# Reading the interface between a minibinder and a plant G domain

The starting design was a helical minibinder of 66 residues, set against the AIG1-type G domain of immune-associated nucleotide-binding protein 5 from Arabidopsis thaliana.

Target sequence: EPVRNIVLVGPTGNGKSSTGNSLIGKEVFILETVECKTCKAKTLDGQIINVIDTPGLFDLSVSTDYMNKEIINCLTLTDGGLHAVVLVLSVGTDILKEEEAALNKLQLLFGSKIVDYLVVLFTGGDVLEKENKTLDDYLSRGCPEFLKTVLRLCGGRRVLFNNKTTDEVKKIEQVKQLLAHVEAIENLNGGKALFTEENDLNEK

Starting binder sequence: MRTAKEYTEEEIKQMSIEDKIVLAIQYRRNGDDESEEIIKEIAVDTVKNGPYKTFKELEEERKKNQ

Computed backbone of the complex, before any changes:
């Protein structure tokens, strides 16, 4: 019965909306969206997730001001706070310096606690499968220092998605892996979602 | 609950982005559309103009607190 709000963020073109569709189990999110969109799905154990797809970070088709306003509007419409922030990145694509700058600014949108709610999701599992590599194999080959820092801050929480798979077992297992990280985030934070009302110091 | 206009500039300056978002949610729940819009515009300005730490700086800060 409790709803888990999971927001997807990341640079344009890294599979963010496709990841949202994999979580929902059907095609509901439009690639290269310029508006935040949400969709609820029931997990296999009967829990409800609310997946929030956001405009891509550093999207050249919209202004930075528009993007920030849209994300803030979406955050204020999401009752119950955020239970996880999923940073969607692509294997096989380098992170540009401009994208690193945008990623460093995530705390301006989500606050300083963002790293306690963060999991890094890598798309491109189909590419790694063709090369017979695991995500850990890929990361051991030469993980950029920026990404190492992000992973250390978020406790190493990471997952690999193949958004192109037609294997129903694979679809189920990769979603279960992400939801296990969401559960770990809840345990880490004592069940407290981001942007909740418990910060009234006058009532301690 | 105080409306958005009842906060001073200094009080708003001391609010985190989290405080502003939580206030916006509270205003929406209470049906105070004017205050909700005011605090959301302030939050947009905070994101646009605010100081931030890189992830590297956040990591260094957390090491000091361990």
């Amino acid at each position: 019965e409790p709803v888990r709000n999971i927001v997807l963020v990341g640079p344009t073109g890294n599979g963010k909306s496709s990841t949202g569709n994999s979580l929902i189990g059907k095609e509901v999110f439009i690639l290269e969206t310029v508006e935040c969109k949400t969709c609820k799905a029931k997990t296999l154990d009967g829990q409800i997730i609310n997946v929030i797809d956001t405009p891509g970070l550093f999207d050249l088709s919209v202004s930075t001001d528009y993007m920030n306003k849209e994300i803030i509007n979406c955050l204020t419409l999401t009752d119950g706070g955020l239970h996880a922030v999923v940073l969607v990145l692509s294997v096989g694509t380098d992170i540009l310096k401009e994208e690193e700058a945008a990623l460093n600014k995530l705390q301006l949108l989500f606050g300083s606690k963002i790293v306690d709610y963060l999991v890094v999701l890598f798309t491109g599992g189909d590419v790694l499968e063709k090369e017979n590599k695991t995500l850990d194999d890929y990361l051991s080959r030469g993980c950029p220092e920026f990404l190492k820092t992000v992973l250390r801050l978020c406790g190493g929480r990471r997952v690999l998605f193949n958004n192109k798979t037609t294997d129903e077992v694979k679809k189920i297992e990769q979603v279960k892996q992400l939801l296990a990280h969401v559960e770990a985030i809840e345990n880490l934070n004592g069940g407290k979602a981001l942007f909740t009302e418990e910060n009234d110091l006058n009532e301690k | 609950m105080r409306t958005a206009k009842e906060y001073t500039e200094e009080e708003i300056k001391q609010m985190s982005i989290e405080d502003k978002i939580v206030l916006a949610i509270q205003y929406r729940r209470n049906g105070d559309d004017e205050s909700e819009e005011i605090i959301k515009e302030i939050a947009v300005d905070t994101v646009k103009n605010g100081p931030y730490k890189t992830f590297k700086e956040l990591e260094e800060e957390r090491k000091k607190n361990q």

All structures, and all verdicts on whether a mutation helped binding, were computed rather than measured.

The binder's second helix laid Ile21, Val22 and Ile25 across target Thr76 and Phe195, while its third helix rested near target Lys69 and Ile72. A loop then passed target Gln107 and Leu108, leading to the fourth helix, where binder Phe55 sat in a hydrophobic pocket lined by target Leu103, Val115, Phe146, Val150 and Leu153.

## 1. Ile17Tyr, Ile21Met, Tyr52Val, Arg62Tyr

With Ile17Tyr, Ile21Met, Tyr52Val and Arg62Tyr, computed binding stayed about the same. Binder Tyr17 gained a hydrogen bond to the backbone of target Leu109, and Met21 remained against target Phe195. However, the small Val52 only grazed target Leu108, and Tyr62 lost the salt bridge to target Asp116. Gains and losses may have cancelled, and the starting sequence remained the working design.

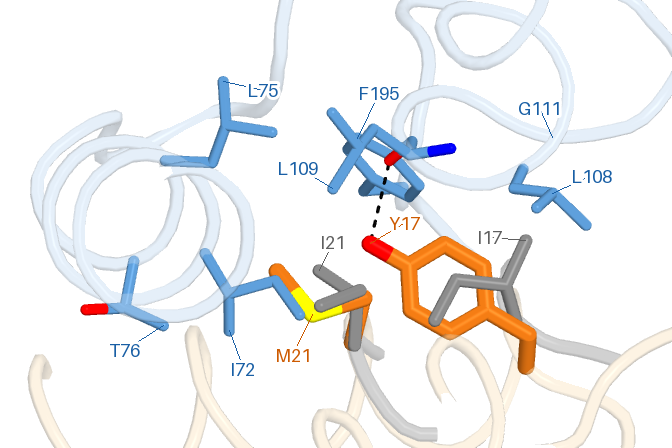
Ile17Tyr and Ile21Met, with old side chains gray and new ones orange, beside target Ile72, Leu109 and Phe195 in blue. In every panel, a dashed line is a polar contact in that particular model; the text follows the consensus of the predictions, so the two can differ.

## 2. Val22Ile, Arg29His, Lys40Arg, Tyr52Thr

Val22Ile, Arg29His, Lys40Arg and Tyr52Thr hardly moved predicted affinity and were not kept. The binder's larger Ile22 reached target Thr196 and Leu201, while His29 traded a salt bridge with target Glu197 for a hydrogen bond to target Asp79. Binder Arg40 preserved the bond to target Asn73, but Thr52 fell short of target Leu108.

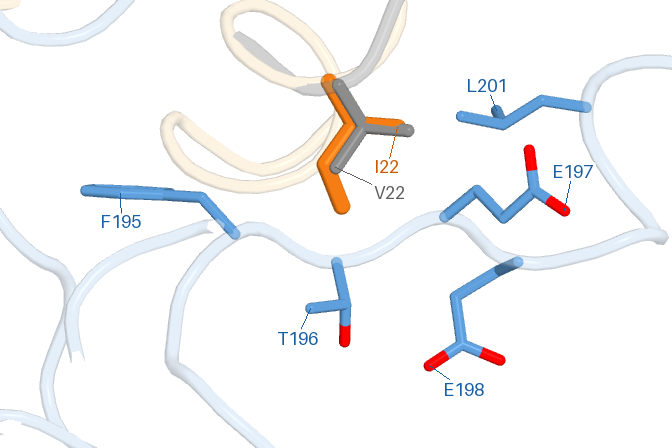
Val22Ile beside target Phe195, Thr196, Glu197 and Leu201.

## 3. Glu18Gln, Tyr52Leu, Lys53Leu, Phe55Trp

The variant carrying Glu18Gln, Tyr52Leu, Lys53Leu and Phe55Trp was probably inferior by the score and was set aside. Binder Gln18 hydrogen-bonded to the target backbone at Leu109 and Phe110. The bulkier Trp55 sat differently in the pocket, meeting target Ile114 and Thr149 but leaving Val115, Phe146 and Leu153. Binder Leu52 lost touch with target Lys105. No single mutation could be blamed.

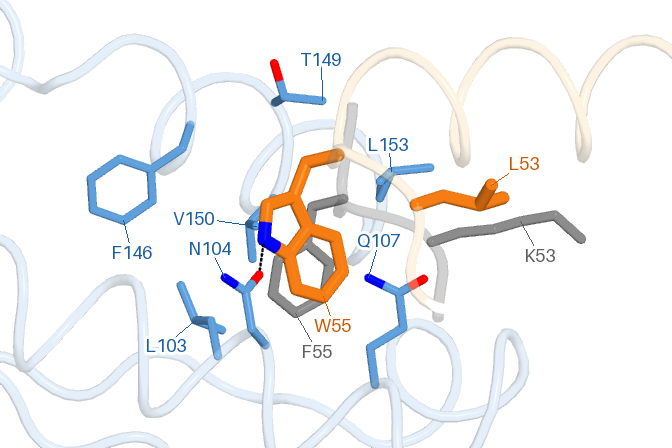
Phe55Trp and Lys53Leu near target Leu103, Asn104, Gln107 and Val150.

## 4. Glu18Gln, Arg28Lys

Predicted affinity rose with Glu18Gln and Arg28Lys, and this variant became the working design. On the binder's second helix, Glu18 had bonded to the backbone of target Ser112; Gln18 instead engaged the backbone of target Leu108 and Leu109. An amide can donate hydrogen bonds to carbonyls, as a charged carboxylate cannot, which may suit this site. Binder Lys28 gave up a salt bridge to target Asp79 and leaned on target Thr76. Neither mutation was tested alone.

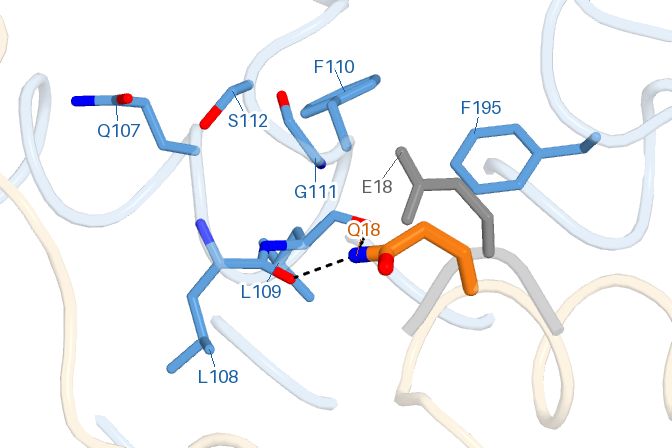
Glu18Gln among target Leu108, Leu109, Ser112 and Phe195.

## 5. Arg29Asn, Thr54Ser

Arg29Asn and Thr54Ser left computed binding level with the working design and were dropped. The binder's short, neutral Asn29 lost salt bridges to target Asp79 and Glu197, suggesting these were dispensable, although a new backbone hydrogen bond from binder Ser54 to target Gln107 may have compensated.

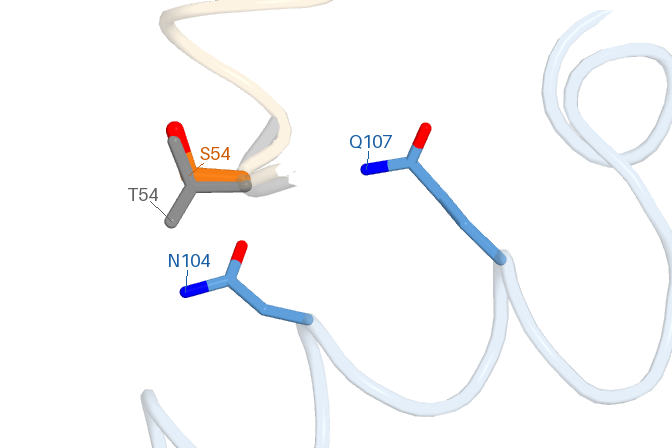
Thr54Ser next to target Asn104 and Gln107.

## 6. Met1Leu, Gln18Glu, Ile25Lys, Lys28Arg

A variant with Met1Leu, Gln18Glu, Ile25Lys and Lys28Arg was predicted to bind about equally well and was not adopted. Restoring binder Glu18 removed the bonds to the target backbone, while Arg28 recovered its salt bridge to target Asp79. Binder Lys25 added hydrogen bonds to the backbone of target Thr78 and Phe195, perhaps offsetting the reversal of the earlier gain. Binder Leu1 made no lasting contact.

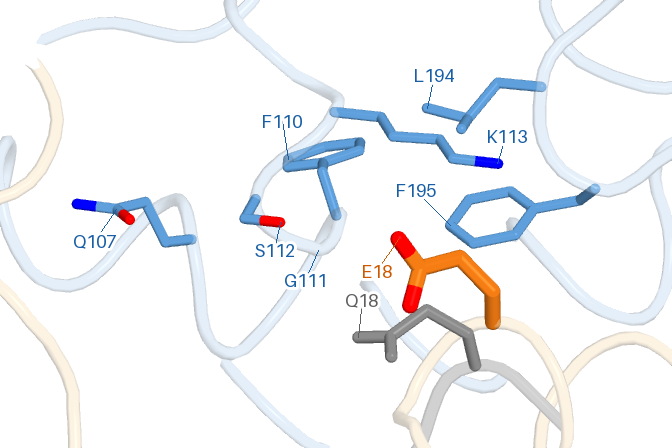
Gln18Glu near target Phe110, Gly111, Ser112 and Phe195.

## 7. Met1Lys, Val22Leu, Lys28Tyr, Tyr52Thr

Computed binding went down with Met1Lys, Val22Leu, Lys28Tyr and Tyr52Thr, so the working design stood. The binder shifted on the target: its Leu22 reached target Asn199 and Leu201, but Thr52 lost the tyrosine's contacts with target Asn104, Lys105 and Leu108. Since Tyr52Thr had been tolerated in variant 2, the combination or the altered seating seemed a likelier cause than that mutation alone.

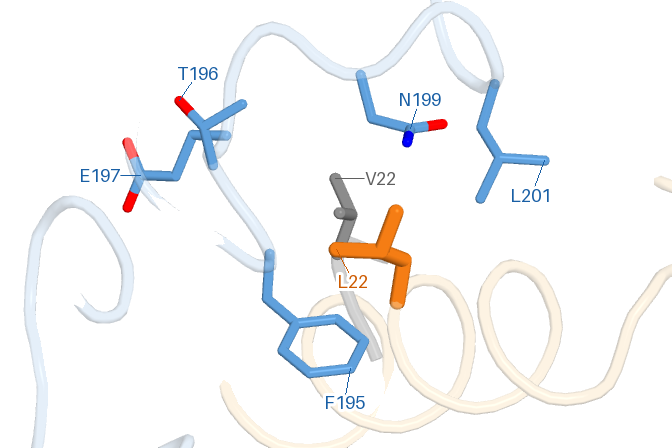
Val22Leu beside target Phe195, Asn199 and Leu201.

## 8. Val22Tyr, Gln26Arg, Tyr52Asp

Val22Tyr, Gln26Arg and Tyr52Asp made little difference to predicted affinity and were left behind. Binder Tyr22 spread along target residues 195 to 198, and Arg26 formed salt bridges with target Glu198 and Glu203. Binder Asp52 exchanged aromatic packing for a salt bridge to target Lys105. Such pairs may repay little beyond the cost of removing water from their charges.

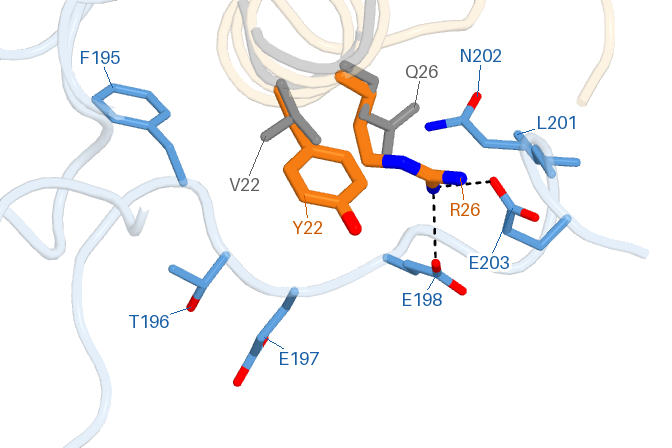
Val22Tyr and Gln26Arg with target Phe195, Glu197, Glu198 and Glu203.

## 9. Lys40Asn, Val44Tyr

With Lys40Asn and Val44Tyr, the binder was predicted to bind worse, and both were discarded. On its third helix, the shorter Asn40 lost the hydrogen bond to target Asn73 and the contact with target Thr76. Binder Tyr44 gained a hydrogen bond to target Asp65, but nearby Val47 parted from target Asn68. This helix may need reach at position 40, compactness at 44, or both.

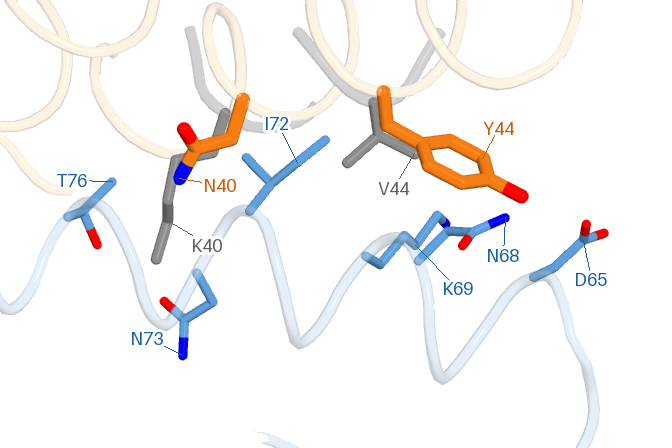
Val44Tyr and Lys40Asn facing target Asp65, Ile72, Asn73 and Thr76.

## 10. Ile21Tyr, Val44Met, Val47Asp

Predicted affinity fell sharply with Ile21Tyr, Val44Met and Val47Asp, and none was kept. Binder Val47 had nestled against target Leu108 and Leu109. Aspartate bonded to target Asn68 but put a charge beside that hydrophobic patch, plausibly at considerable cost. Binder Met44 also lost target Ile72, and the bulky Tyr21 moved against target Leu109, whose backbone bond to binder Gln18 disappeared. Any of these could have contributed.

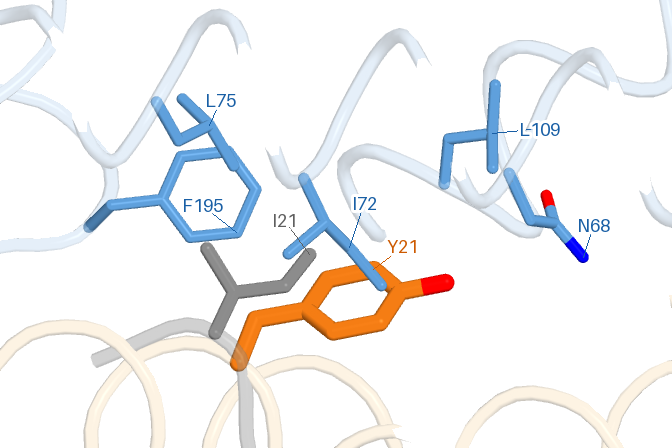
Ile21Tyr among target Ile72, Leu75, Leu109 and Phe195.

## 11. Val22Thr, Asp45Tyr, Gly50Thr, Leu58Phe

Val22Thr, Asp45Tyr, Gly50Thr and Leu58Phe gave a variant slightly superior by the score, which became the working design. In the binder's loop, Thr50 rested on target Leu108, which glycine had only brushed. Binder Phe58 covered target Ser112, Val115 and Leu153 as leucine had, perhaps more fully. Binder Thr22 stayed on target Phe195, while Tyr45 had no stable contact to explain any contribution.

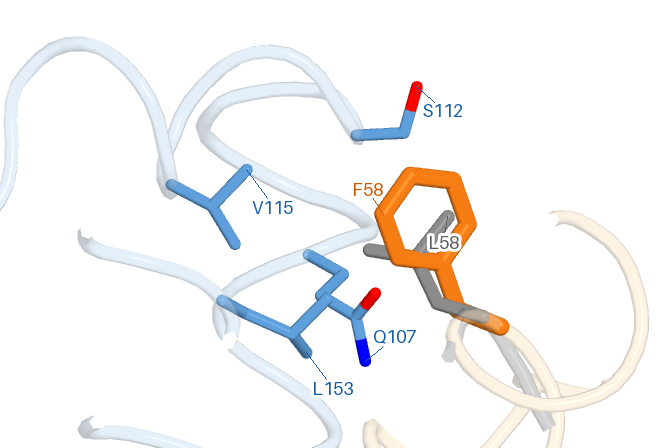
Leu58Phe beside target Gln107, Ser112, Val115 and Leu153.

## 12. Met1Leu, Lys48Ala, Phe55Trp

Computed binding held steady under Met1Leu, Lys48Ala and Phe55Trp, leaving the working design unchanged. Binder Trp55 reached target Ile114 and Thr149 and hydrogen-bonded to target Asn104, while Ala48 forfeited the salt bridge to target Asp65. These effects may have balanced, or each may have been small.

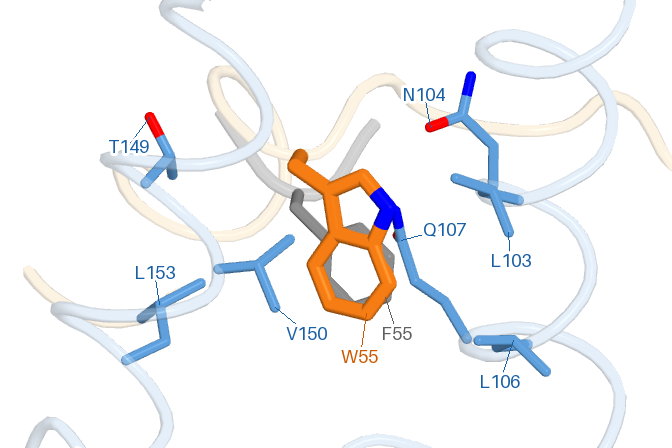
Phe55Trp among target Asn104, Leu106, Thr149 and Leu153.

## 13. Arg29Met, Lys53Met, Phe55Trp

Arg29Met, Lys53Met and Phe55Trp raised predicted affinity slightly and entered the working design together. Binder Met29 replaced a salt bridge to target Asp79 with simple packing, and Met53 kept its backbone hydrogen bond to target Gln107. Binder Trp55, whose ring offers both hydrophobic surface and a hydrogen-bond donor, touched target Leu103, Ile114 and Val150 and bonded to target Asn104. It had made the same contacts in variant 3, so its companions probably mattered.

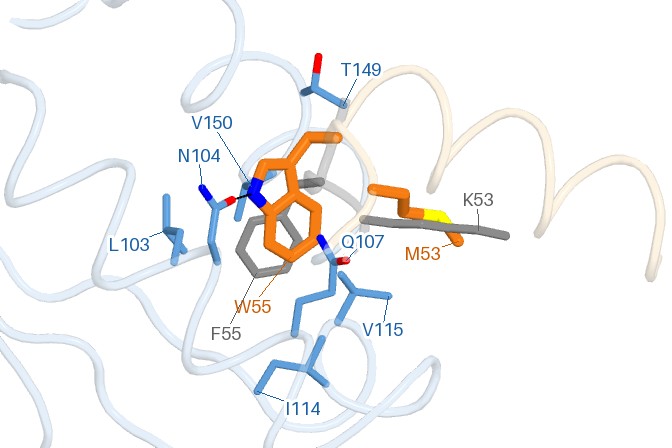
Phe55Trp and Lys53Met near target Asn104, Gln107, Ile114 and Val150.

## 14. Met1Leu, Asp19Glu, Met53Pro

The variant with Met1Leu, Asp19Glu and Met53Pro was comparable by the score and was not retained. Binder Glu19 left target Asn199 for Asp200 and a salt bridge with target Lys204. Even proline at binder position 53 preserved the bond to target Gln107, consistent with an interaction through the backbone carbonyl.

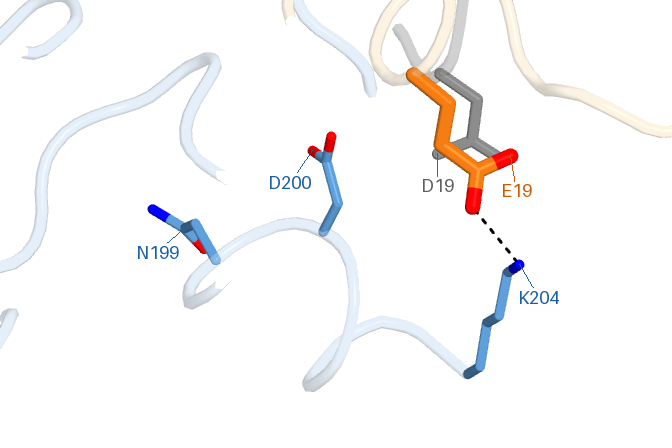
Asp19Glu beside target Asn199, Asp200 and Lys204.

## What this target wants from a binder

Variant 13 was the best overall and was predicted to bind far better than the start. It carried Glu18Gln, Val22Thr, Arg28Lys, Arg29Met, Asp45Tyr, Gly50Thr, Lys53Met, Phe55Trp and Leu58Phe.

Final binder sequence: MRTAKEYTEEEIKQMSIQDKITLAIQYKMNGDDESEEIIKEIAVYTVKNTPYMTWKEFEEERKKNQ

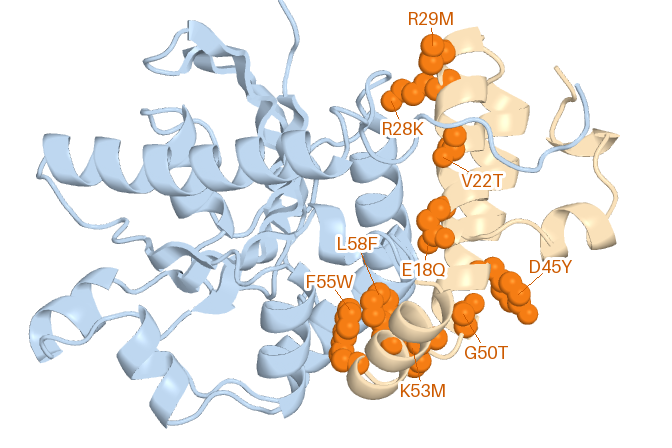
The final complex, with the target pale blue, the binder pale orange and side chains that differ from the start as orange spheres.

The predictions favored aromatic side chains at binder positions 55 and 58, over the hydrophobic surface around target Val115, Val150 and Leu153. They also favored glutamine at 18, bonding to the target backbone, and threonine at 50 against target Leu108. The best designs kept compact hydrophobic residues at 21, 44 and 47, and a long hydrogen-bond donor at 40 for target Asn73. Because mutations came in groups, each preference remains an inference.

Binder positions 22, 29, 52 and 53 accepted varied side chains, and extra salt bridges to the target's C-terminal stretch brought no evident predicted gain. The computed results argued against pairing a short residue at 40 with bulk at 44, and most strongly against combining larger side chains at 21 and 44 with a negative charge at 47, beside the target's leucines.